Student: The target is an HPt domain-containing protein from Flavobacteriaceae: METPNLNYIKELSGGDLAFEQNILDVLKKEFPEEYSLFNKNFEKQDYNELANNVHKIKHKISILGFKKGLTLASKFEKDLKKGDTKLYKDFINILNKIHVYLVV

The starting binder is this nanobody, numbered sequentially along its chain: QWQLVESGGGLVQAGGSLRLSCTASGFISDISMEGWYRQTAGNEREWVAFILVSGSTIYADSVKGRFTISRDNAKNTVYLQMNSLKPEDTAVYYCATVWSLATLKVSWGQGTPVTVSS

Folding the sequences together gives this model.
Amino acid sequence: METPNLNYIKELSGGDLAFEQNILDVLKKEFPEEYSLFNKNFEKQDYNELANNVHKIKHKISILGFKKGLTLASKFEKDLKKGDTKLYKDFINILNKIHVYLVV
Amino acid sequence: QWQLVESGGGLVQAGGSLRLSCTASGFISDISMEGWYRQTAGNEREWVAFILVSGSTIYADSVKGRFTISRDNAKNTVYLQMNSLKPEDTAVYYCATVWSLATLKVSWGQGTPVTVSS
Repeated sequence: METPNLNYIKELSGGDLAFEQNILDVLKKEFPEEYSLFNKNFEKQDYNELANNVHKIKHKISILGFKKGLTLASKFEKDLKKGDTKLYKDFINILNKIHVYLVV
Repeated sequence: QWQLVESGGGLVQAGGSLRLSCTASGFISDISMEGWYRQTAGNEREWVAFILVSGSTIYADSVKGRFTISRDNAKNTVYLQMNSLKPEDTAVYYCATVWSLATLKVSWGQGTPVTVSS
């Protein structure tokens, strides 16, 4: 089971802790707003905006080391453009793992 | 075929300014973030500045307040505005693109030399 981590960012920076902390600070600032917007767009059934919202979030999913989760987010984005929400529960599970990781 | 083309380097006096450009040629659909590294002789590359797809920016402490990174999406171009240059900023500057793929990949430009004389 995949869990959030900064292993890719560590490899990118050669272990530079300042780079990792700067990335983490951006994620902590931006992710709560993006998650909140995701919930609002889902409630409104605005699936085109929801797909745009997922597009932005999936880059954070990638930064946080999800491999299967990135594939899922990309498929969910594509499905939403067709009004298909079958991957919603699975996507929300990823968002909740990220939420817990970023709060702690 | 995708490639990064860097420009804007050169020789400048201390206290001067330069603006580096990095233009992606071709299709760049899955980019997570873009930025610059620099390398001085005999040293490892060090990160300088990055811009995320969200537009948020991060800077190394050594350049904060002097360098500004920005992106023009219509031109597929990232800019690094370097002000108040110091001799210590002398390096080869490499633009870098980090891809959102199953494994993160970094694409590099060929490098643009910057020399800051006292």

Tutor: All structures and binding outcomes here are computed predictions, not measurements.

Student: The first variant swaps binder Met33 to Asn in CDR1 and Ser54 to Thr in CDR2. Met33 rests against target Ile23, and Ser54 hydrogen-bonds to target Glu30. Is this expected to increase affinity?

Tutor: No; a large decrease is expected. Thr54 keeps the bond, but Asn33 leaves Ile23 and only grazes target His59 and Ile63. Losing a hydrophobic contact is a plausible cause.

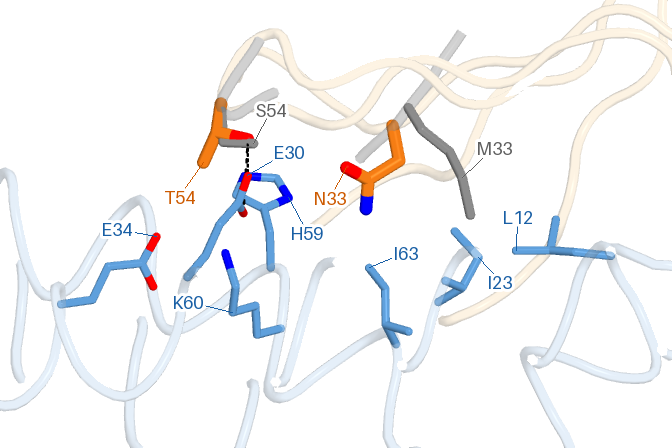
Met33 to Asn and Ser54 to Thr near target Ile23 and Glu30, with old side chains gray, new ones orange and target residues blue. Dashes in these pictures mark polar contacts in a single prediction; the text goes by what most predictions agree on, which may be fewer bonds.

Student: Binder Phe50 in CDR2 touches target Phe19, and Val98 in CDR3 touches target Leu12. Does swapping Phe50 to Trp and Val98 to Trp sacrifice binding strength?

Tutor: Yes, much predicted strength is sacrificed. Trp50 meets target Leu12 and Phe19, and Trp98 meets target Tyr8, Ile9 and Ile63. Two such large rings may crowd the interface, though the contacts don't establish that.

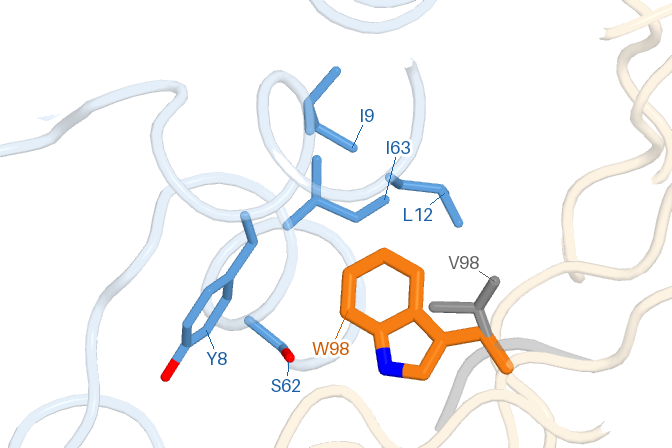
Val98 to Trp among target Tyr8, Ile9, Leu12 and Ile63.

Student: In CDR2, Ser56 touches target Val26 and hydrogen-bonds to Glu30, while binder Ile58 lies across target Phe19, Asn22 and Ile23. Is Ser56 to Tyr with Ile58 to Leu worth synthesizing for tighter binding?

Tutor: No, it is predicted to bind far worse. Leu58 keeps the same partners, but Tyr56 loses the bond to Glu30, which suggests that a short hydroxyl side chain suits that spot.

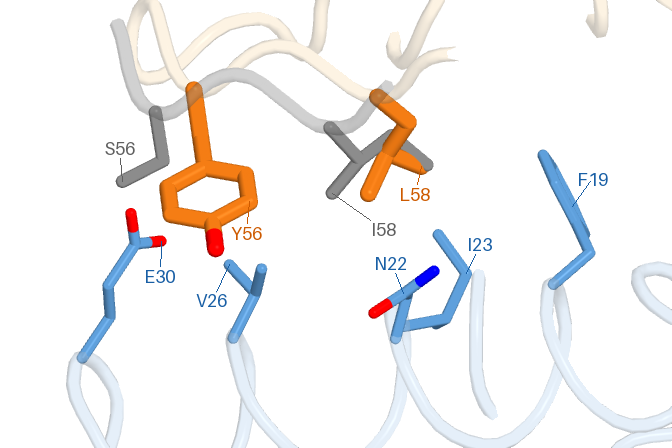
Ser56 to Tyr and Ile58 to Leu beside target Phe19, Val26 and Glu30.

Student: Binder Ser32 in CDR1 brushes target His59 and Ile63, and Ala102 in CDR3 brushes target Lys67 and Leu70. Is Ser32 to Asn with Ala102 to Gly expected to increase affinity?

Tutor: Yes, an increase is expected, and this becomes the working design. Asn32 hydrogen-bonds to target Tyr8, His59 and Ser62 and leans on Ile63, while Gly102 stays peripheral. The amide, which both donates and accepts hydrogen bonds, may help, but neither swap is tested alone.

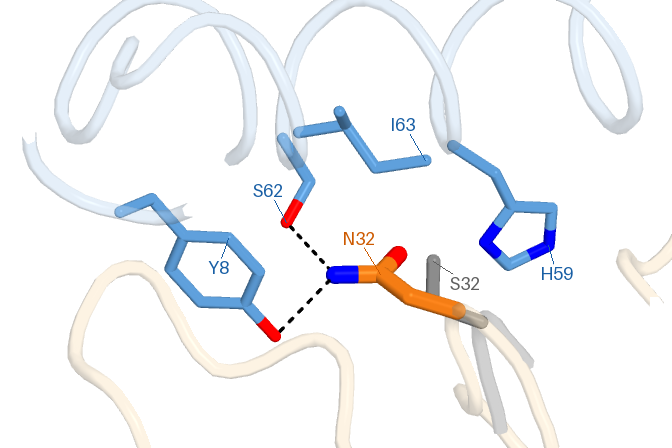
Ser32 to Asn with target Tyr8, His59, Ser62 and Ile63.

Student: The backbone of binder Ile31 hydrogen-bonds to target His59, and Ile58 still covers target Phe19, Asn22 and Ile23. Does Ile31 to Gln with Ile58 to Thr sacrifice strength?

Tutor: Yes, modelled strength falls sharply. Thr58 bonds to Asn22 but gives up both hydrophobic partners. Gln31 loses the backbone bond, and binder Asn32 loses its hydrogen bonds too, so either loop could be responsible.

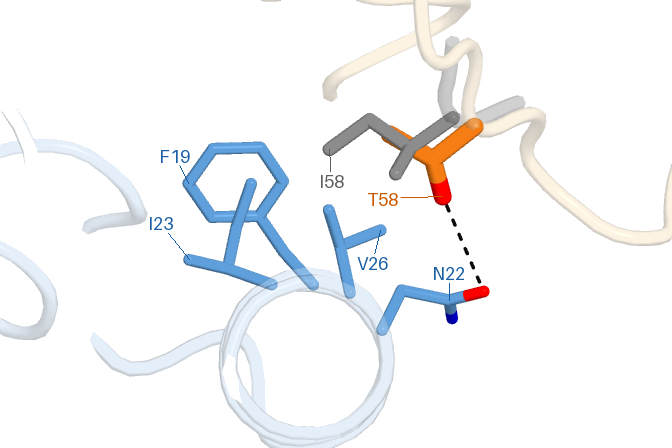
Ile58 to Thr beside target Phe19, Asn22 and Ile23.

Student: Is Leu52 to Asp with Ser56 to Tyr worth making? In CDR2, Leu52 lightly touches target Ile23, Val26 and Ile63, and Ser56 holds target Val26 and Glu30.

Tutor: No, predicted binding is far worse, and the binder cannot be placed reliably enough to read contacts. A carboxylate may be unwelcome among hydrophobic residues and near Glu30, and Tyr56 has already appeared in a poor variant.

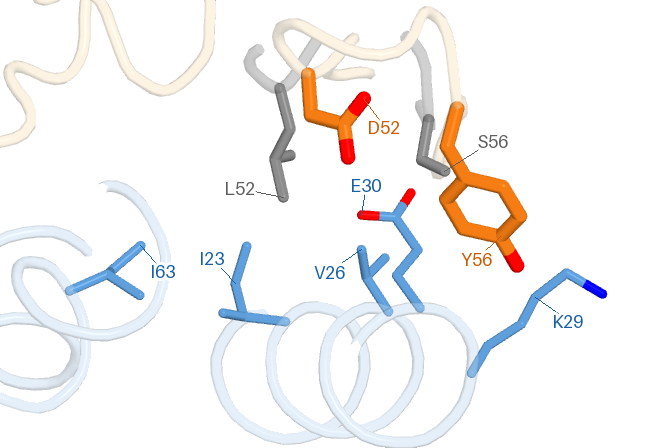
Leu52 to Asp and Ser56 to Tyr with target Ile23, Val26 and Glu30.

Student: Is Asn32 to Leu with Ile58 to Tyr expected to raise affinity? Binder Asn32 bonds to target Tyr8, His59 and Ser62, and Ile58 sits on the target's Phe19 patch.

Tutor: No; a large decrease is expected, again without a trustworthy bound arrangement. Leucine cannot make the amide's bonds, and tyrosine may be too bulky at 58, but both explanations are conjecture.

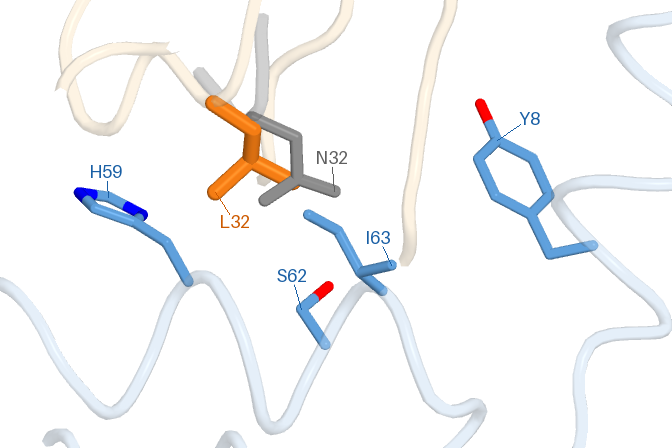
Asn32 to Leu with target Tyr8, His59, Ser62 and Ile63.

Student: Binder Ile31 has its backbone bond to target His59, and Ser54 bonds to target Glu30. Does Ile31 to Thr with Ser54 to Lys cost binding strength?

Tutor: Yes, predicted strength drops. Lys54 forms a salt bridge with target Glu34 but no longer hydrogen-bonds to Glu30. Thr31 only skims His59, and binder Asn32 loses its bonds to target Tyr8 and His59. The new charge pair apparently doesn't repay those losses.

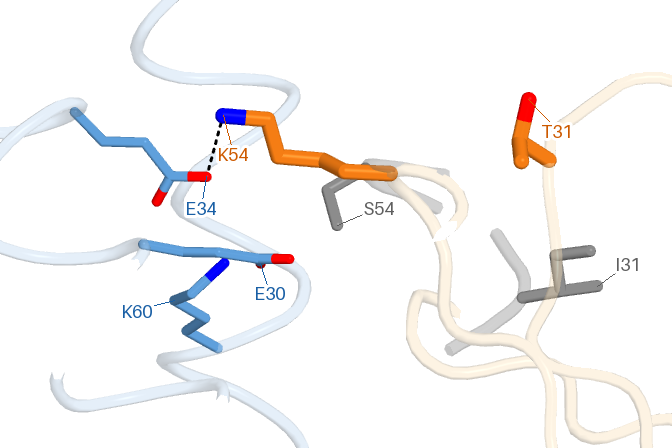
Ser54 to Lys and Ile31 to Thr with target Glu30, Glu34 and Lys60.

Student: Binder Phe50 contacts target Phe19, and Leu104 in CDR3 contacts target Tyr8, Glu11 and Leu12. Is Phe50 to Tyr with Leu104 to Ile worth synthesizing?

Tutor: No, it is expected to bind much more weakly. Tyr50 retains Phe19, while Ile104 keeps Tyr8 but trades Glu11 and Leu12 for target Ser62. Binder Met33 also leaves Leu12. Poorer coverage of that leucine, or a hydroxyl in a nonpolar spot, could make these conservative swaps costly.

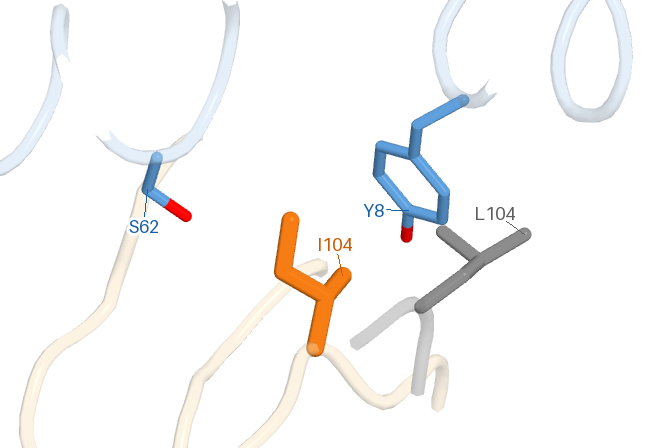
Leu104 to Ile near target Tyr8 and Ser62, with the old binder laid onto the new pose.

Student: Binder Asn32 bonds to target Tyr8, His59 and Ser62 and touches Ile63, while Thr103 in CDR3 grazes target Tyr8 and Lys67. Is Asn32 to Val with Thr103 to Glu expected to increase affinity?

Tutor: Yes, an increase is expected, and both swaps join the working design. Val32 keeps only Ile63, and Glu103 forms a salt bridge with Lys67. Binder Leu52 also settles against target Val26. The asparagine's bonds seem dispensable, perhaps because a compact nonpolar group is cheaper to bury.

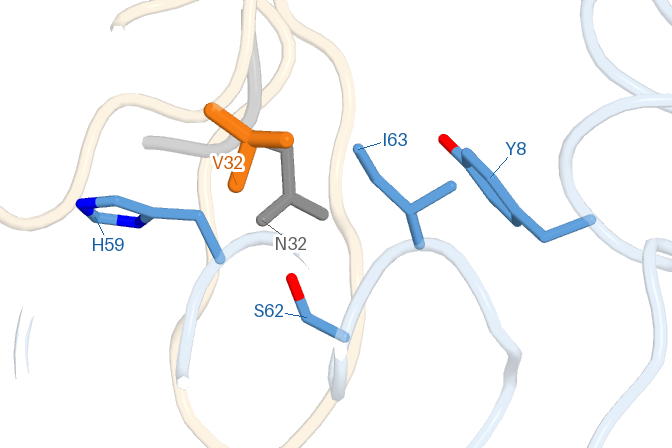
Asn32 to Val among target Tyr8, His59, Ser62 and Ile63.

Student: Does Asp30 to Ser with Ser56 to Ile sacrifice strength? Asp30 in CDR1 skims target His55 and His59, and Ser56 still engages target Val26 and Glu30.

Tutor: Yes, the predicted loss is large. Ser30 has no stable partner, and Ile56 keeps Val26 but has no hydroxyl to offer Glu30. That again points to the serine's hydrogen bond.

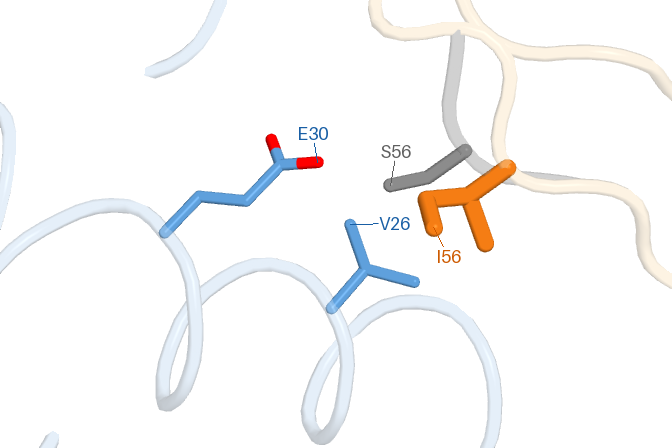
Ser56 to Ile beside target Val26 and Glu30.

Student: Binder Gly102 brushes target Lys67 and Leu70, and Glu103 pairs with that lysine. Is Gly102 to Val with Glu103 to Leu worth making for tighter binding?

Tutor: Probably not; predicted binding looks about unchanged, so the working design stays. Val102 grazes Leu70 and Leu103 has no lasting contact, but binder Leu101 gains target Lys58 and His59. Either the salt bridge contributes little or the new contacts compensate.

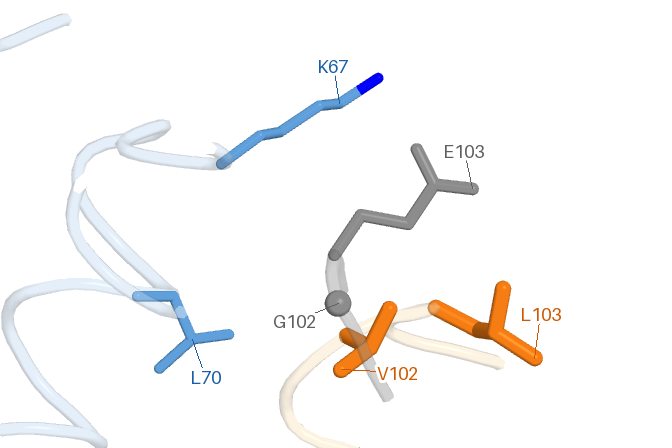
Gly102 to Val and Glu103 to Leu near target Lys67 and Leu70.

Student: Binder Ile58 spans target Phe19, Asn22 and Ile23, and Leu104 now touches target Tyr8 and Ser62. Is Ile58 to Thr with Leu104 to Phe expected to increase affinity?

Tutor: No; a large decrease is expected. Phe104 adds target Leu12 and Ile63, and Thr58 keeps Phe19 and bonds to Asn22. However, both Thr58 and binder Met33 lose Ile23, so weaker packing on that helix may outweigh the gains.

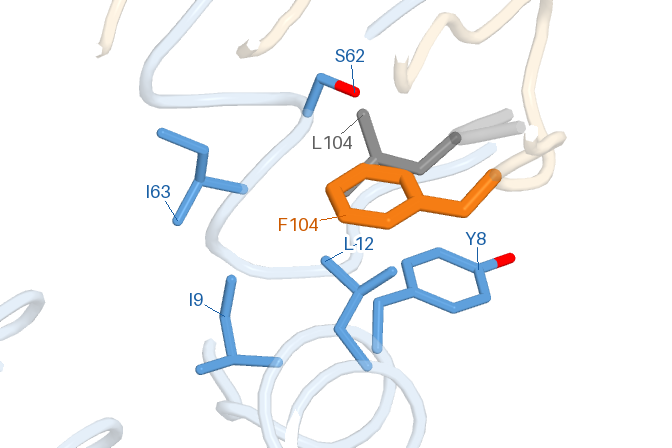
Leu104 to Phe among target Tyr8, Leu12, Ser62 and Ile63.

Student: Binder Ile31 now only grazes target His59. Val106 in CDR3 touches target Leu12 and bonds through its backbone to target Tyr8. Does Ile31 to Trp with Val106 to Ile sacrifice strength?

Tutor: No, predicted strength is roughly preserved, though neither swap is kept. Trp31 stays marginal, and Ile106 holds Leu12 without the backbone bond. Presumably the extra bulk finds little more to cover.

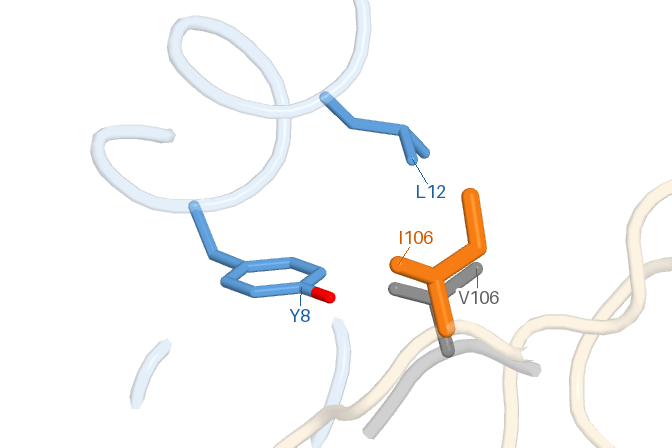
Val106 to Ile beside target Tyr8 and Leu12.

Student: Binder Leu52 rests on target Val26, and Val98 on target Leu12. Is Leu52 to Phe with Val98 to Tyr worth synthesizing?

Tutor: Yes, likely worth it: predicted binding improves, and this becomes the working design. Phe52 covers target Ile23 and Val26, and Tyr98 reaches target Ile9, Leu12 and Phe19. Together the rings probably bury enough hydrophobic surface to offset hydrogen bonds lost by the binder's framework residues Tyr37 and Trp47.

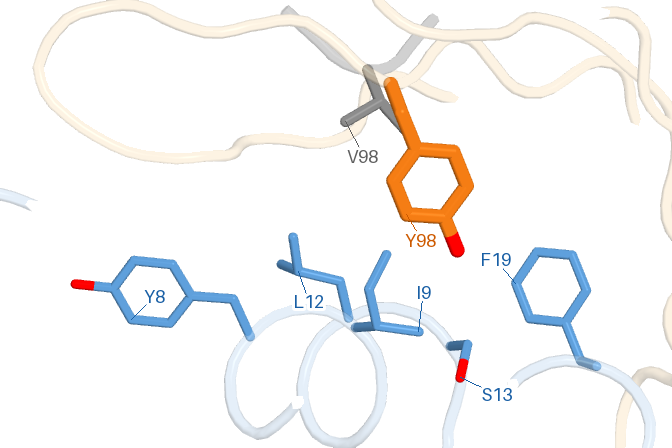
Val98 to Tyr among target Ile9, Leu12 and Phe19.

Student: In CDR3, Ser100 lightly touches target Ser62 and Leu70, and Lys105 brushes target Leu12. Is Ser100 to Ile with Lys105 to Glu expected to raise affinity?

Tutor: No; little change is expected, and the working design stands. Ile100 fits against target His59, Ser62 and Leu70, while Glu105 stays peripheral. Binder Met33 loses target Phe19 and binder Tyr98 loses target Ile9, so gains and losses may cancel.

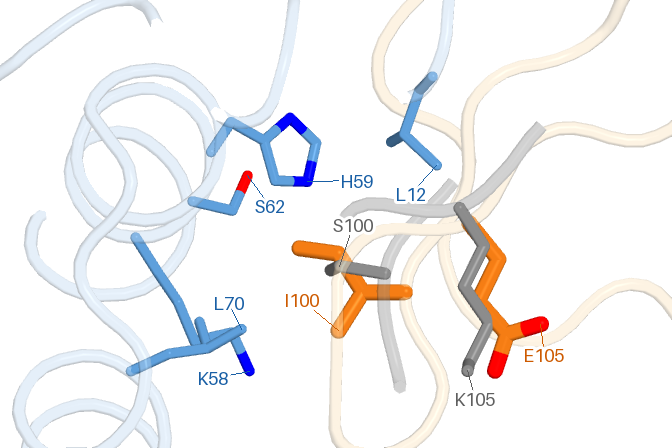
Ser100 to Ile and Lys105 to Glu with target Leu12, His59, Ser62 and Leu70.

Student: Binder Ile58 contacts target Phe19 and Asn22, and Tyr98 contacts target Ile9, Leu12 and Phe19. Does Ile58 to Val with Tyr98 to Asn sacrifice strength?

Tutor: Yes, modelled strength is sacrificed, and the binder shifts position. Val58 keeps only Asn22, while Asn98 touches target Tyr8 and bonds to Ser62. Both smaller residues leave Phe19, as does binder Met33, which likely explains the decline.

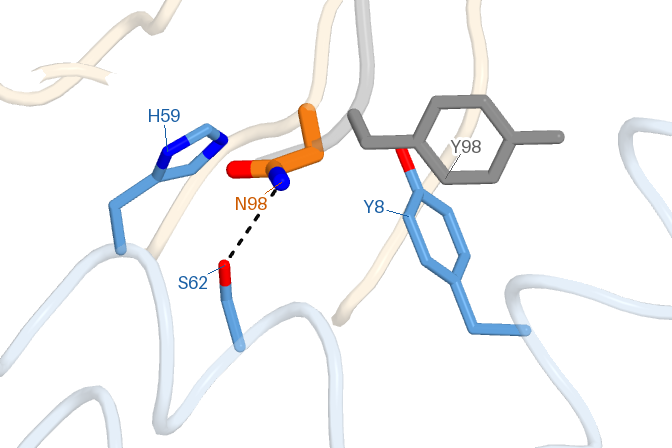
Tyr98 to Asn near target Tyr8, His59 and Ser62, with the old binder laid onto the new pose.

Student: Which design is best overall?

Tutor: The one carrying Ser32 to Val (by way of Asn), Leu52 to Phe, Val98 to Tyr, Ala102 to Gly and Thr103 to Glu. It has a confidently modelled interface and is predicted to bind far better than the start: QWQLVESGGGLVQAGGSLRLSCTASGFISDIVMEGWYRQTAGNEREWVAFIFVSGSTIYADSVKGRFTISRDNAKNTVYLQMNSLKPEDTAVYYCATYWSLGELKVSWGQGTPVTVSS

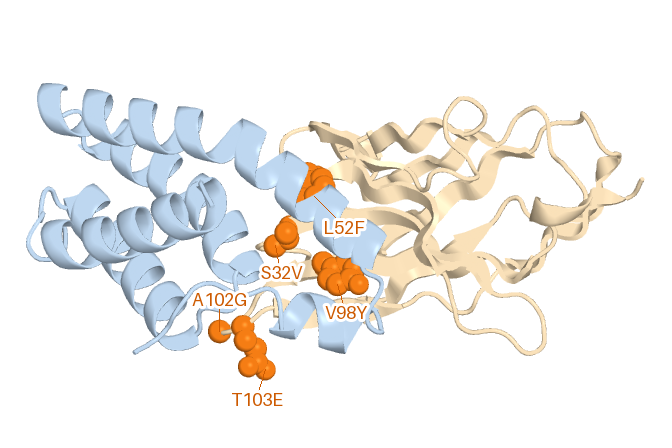
The final complex, with the target pale blue, the binder pale orange and side chains that differ from the start as orange spheres.

Student: What does this target want from a binder?

Tutor: The predictions favor hydrophobic coverage of its helices at Ile9, Leu12, Phe19, Ile23 and Val26. The binder supplies this with aromatic Trp47, Phe50, Phe52 and Tyr98, and nonpolar Met33, Ile58, Leu104 and Val106. Around that core, they favor small hydroxyl side chains at binder positions 54 and 56 for target Glu30, and a compact residue such as valine at 32 against target His59 and Ile63. Binder Glu103 pairs with target Lys67 but appears replaceable.

Because the swaps come in pairs, individual blame is uncertain. Still, every variant replacing binder Ser56 or Ile58 is predicted to bind worse, as are both that enlarge Phe50. The predictions favor keeping those three, and avoiding short polar or charged side chains at binder positions 33, 52 and 98, where the target offers hydrophobic surface.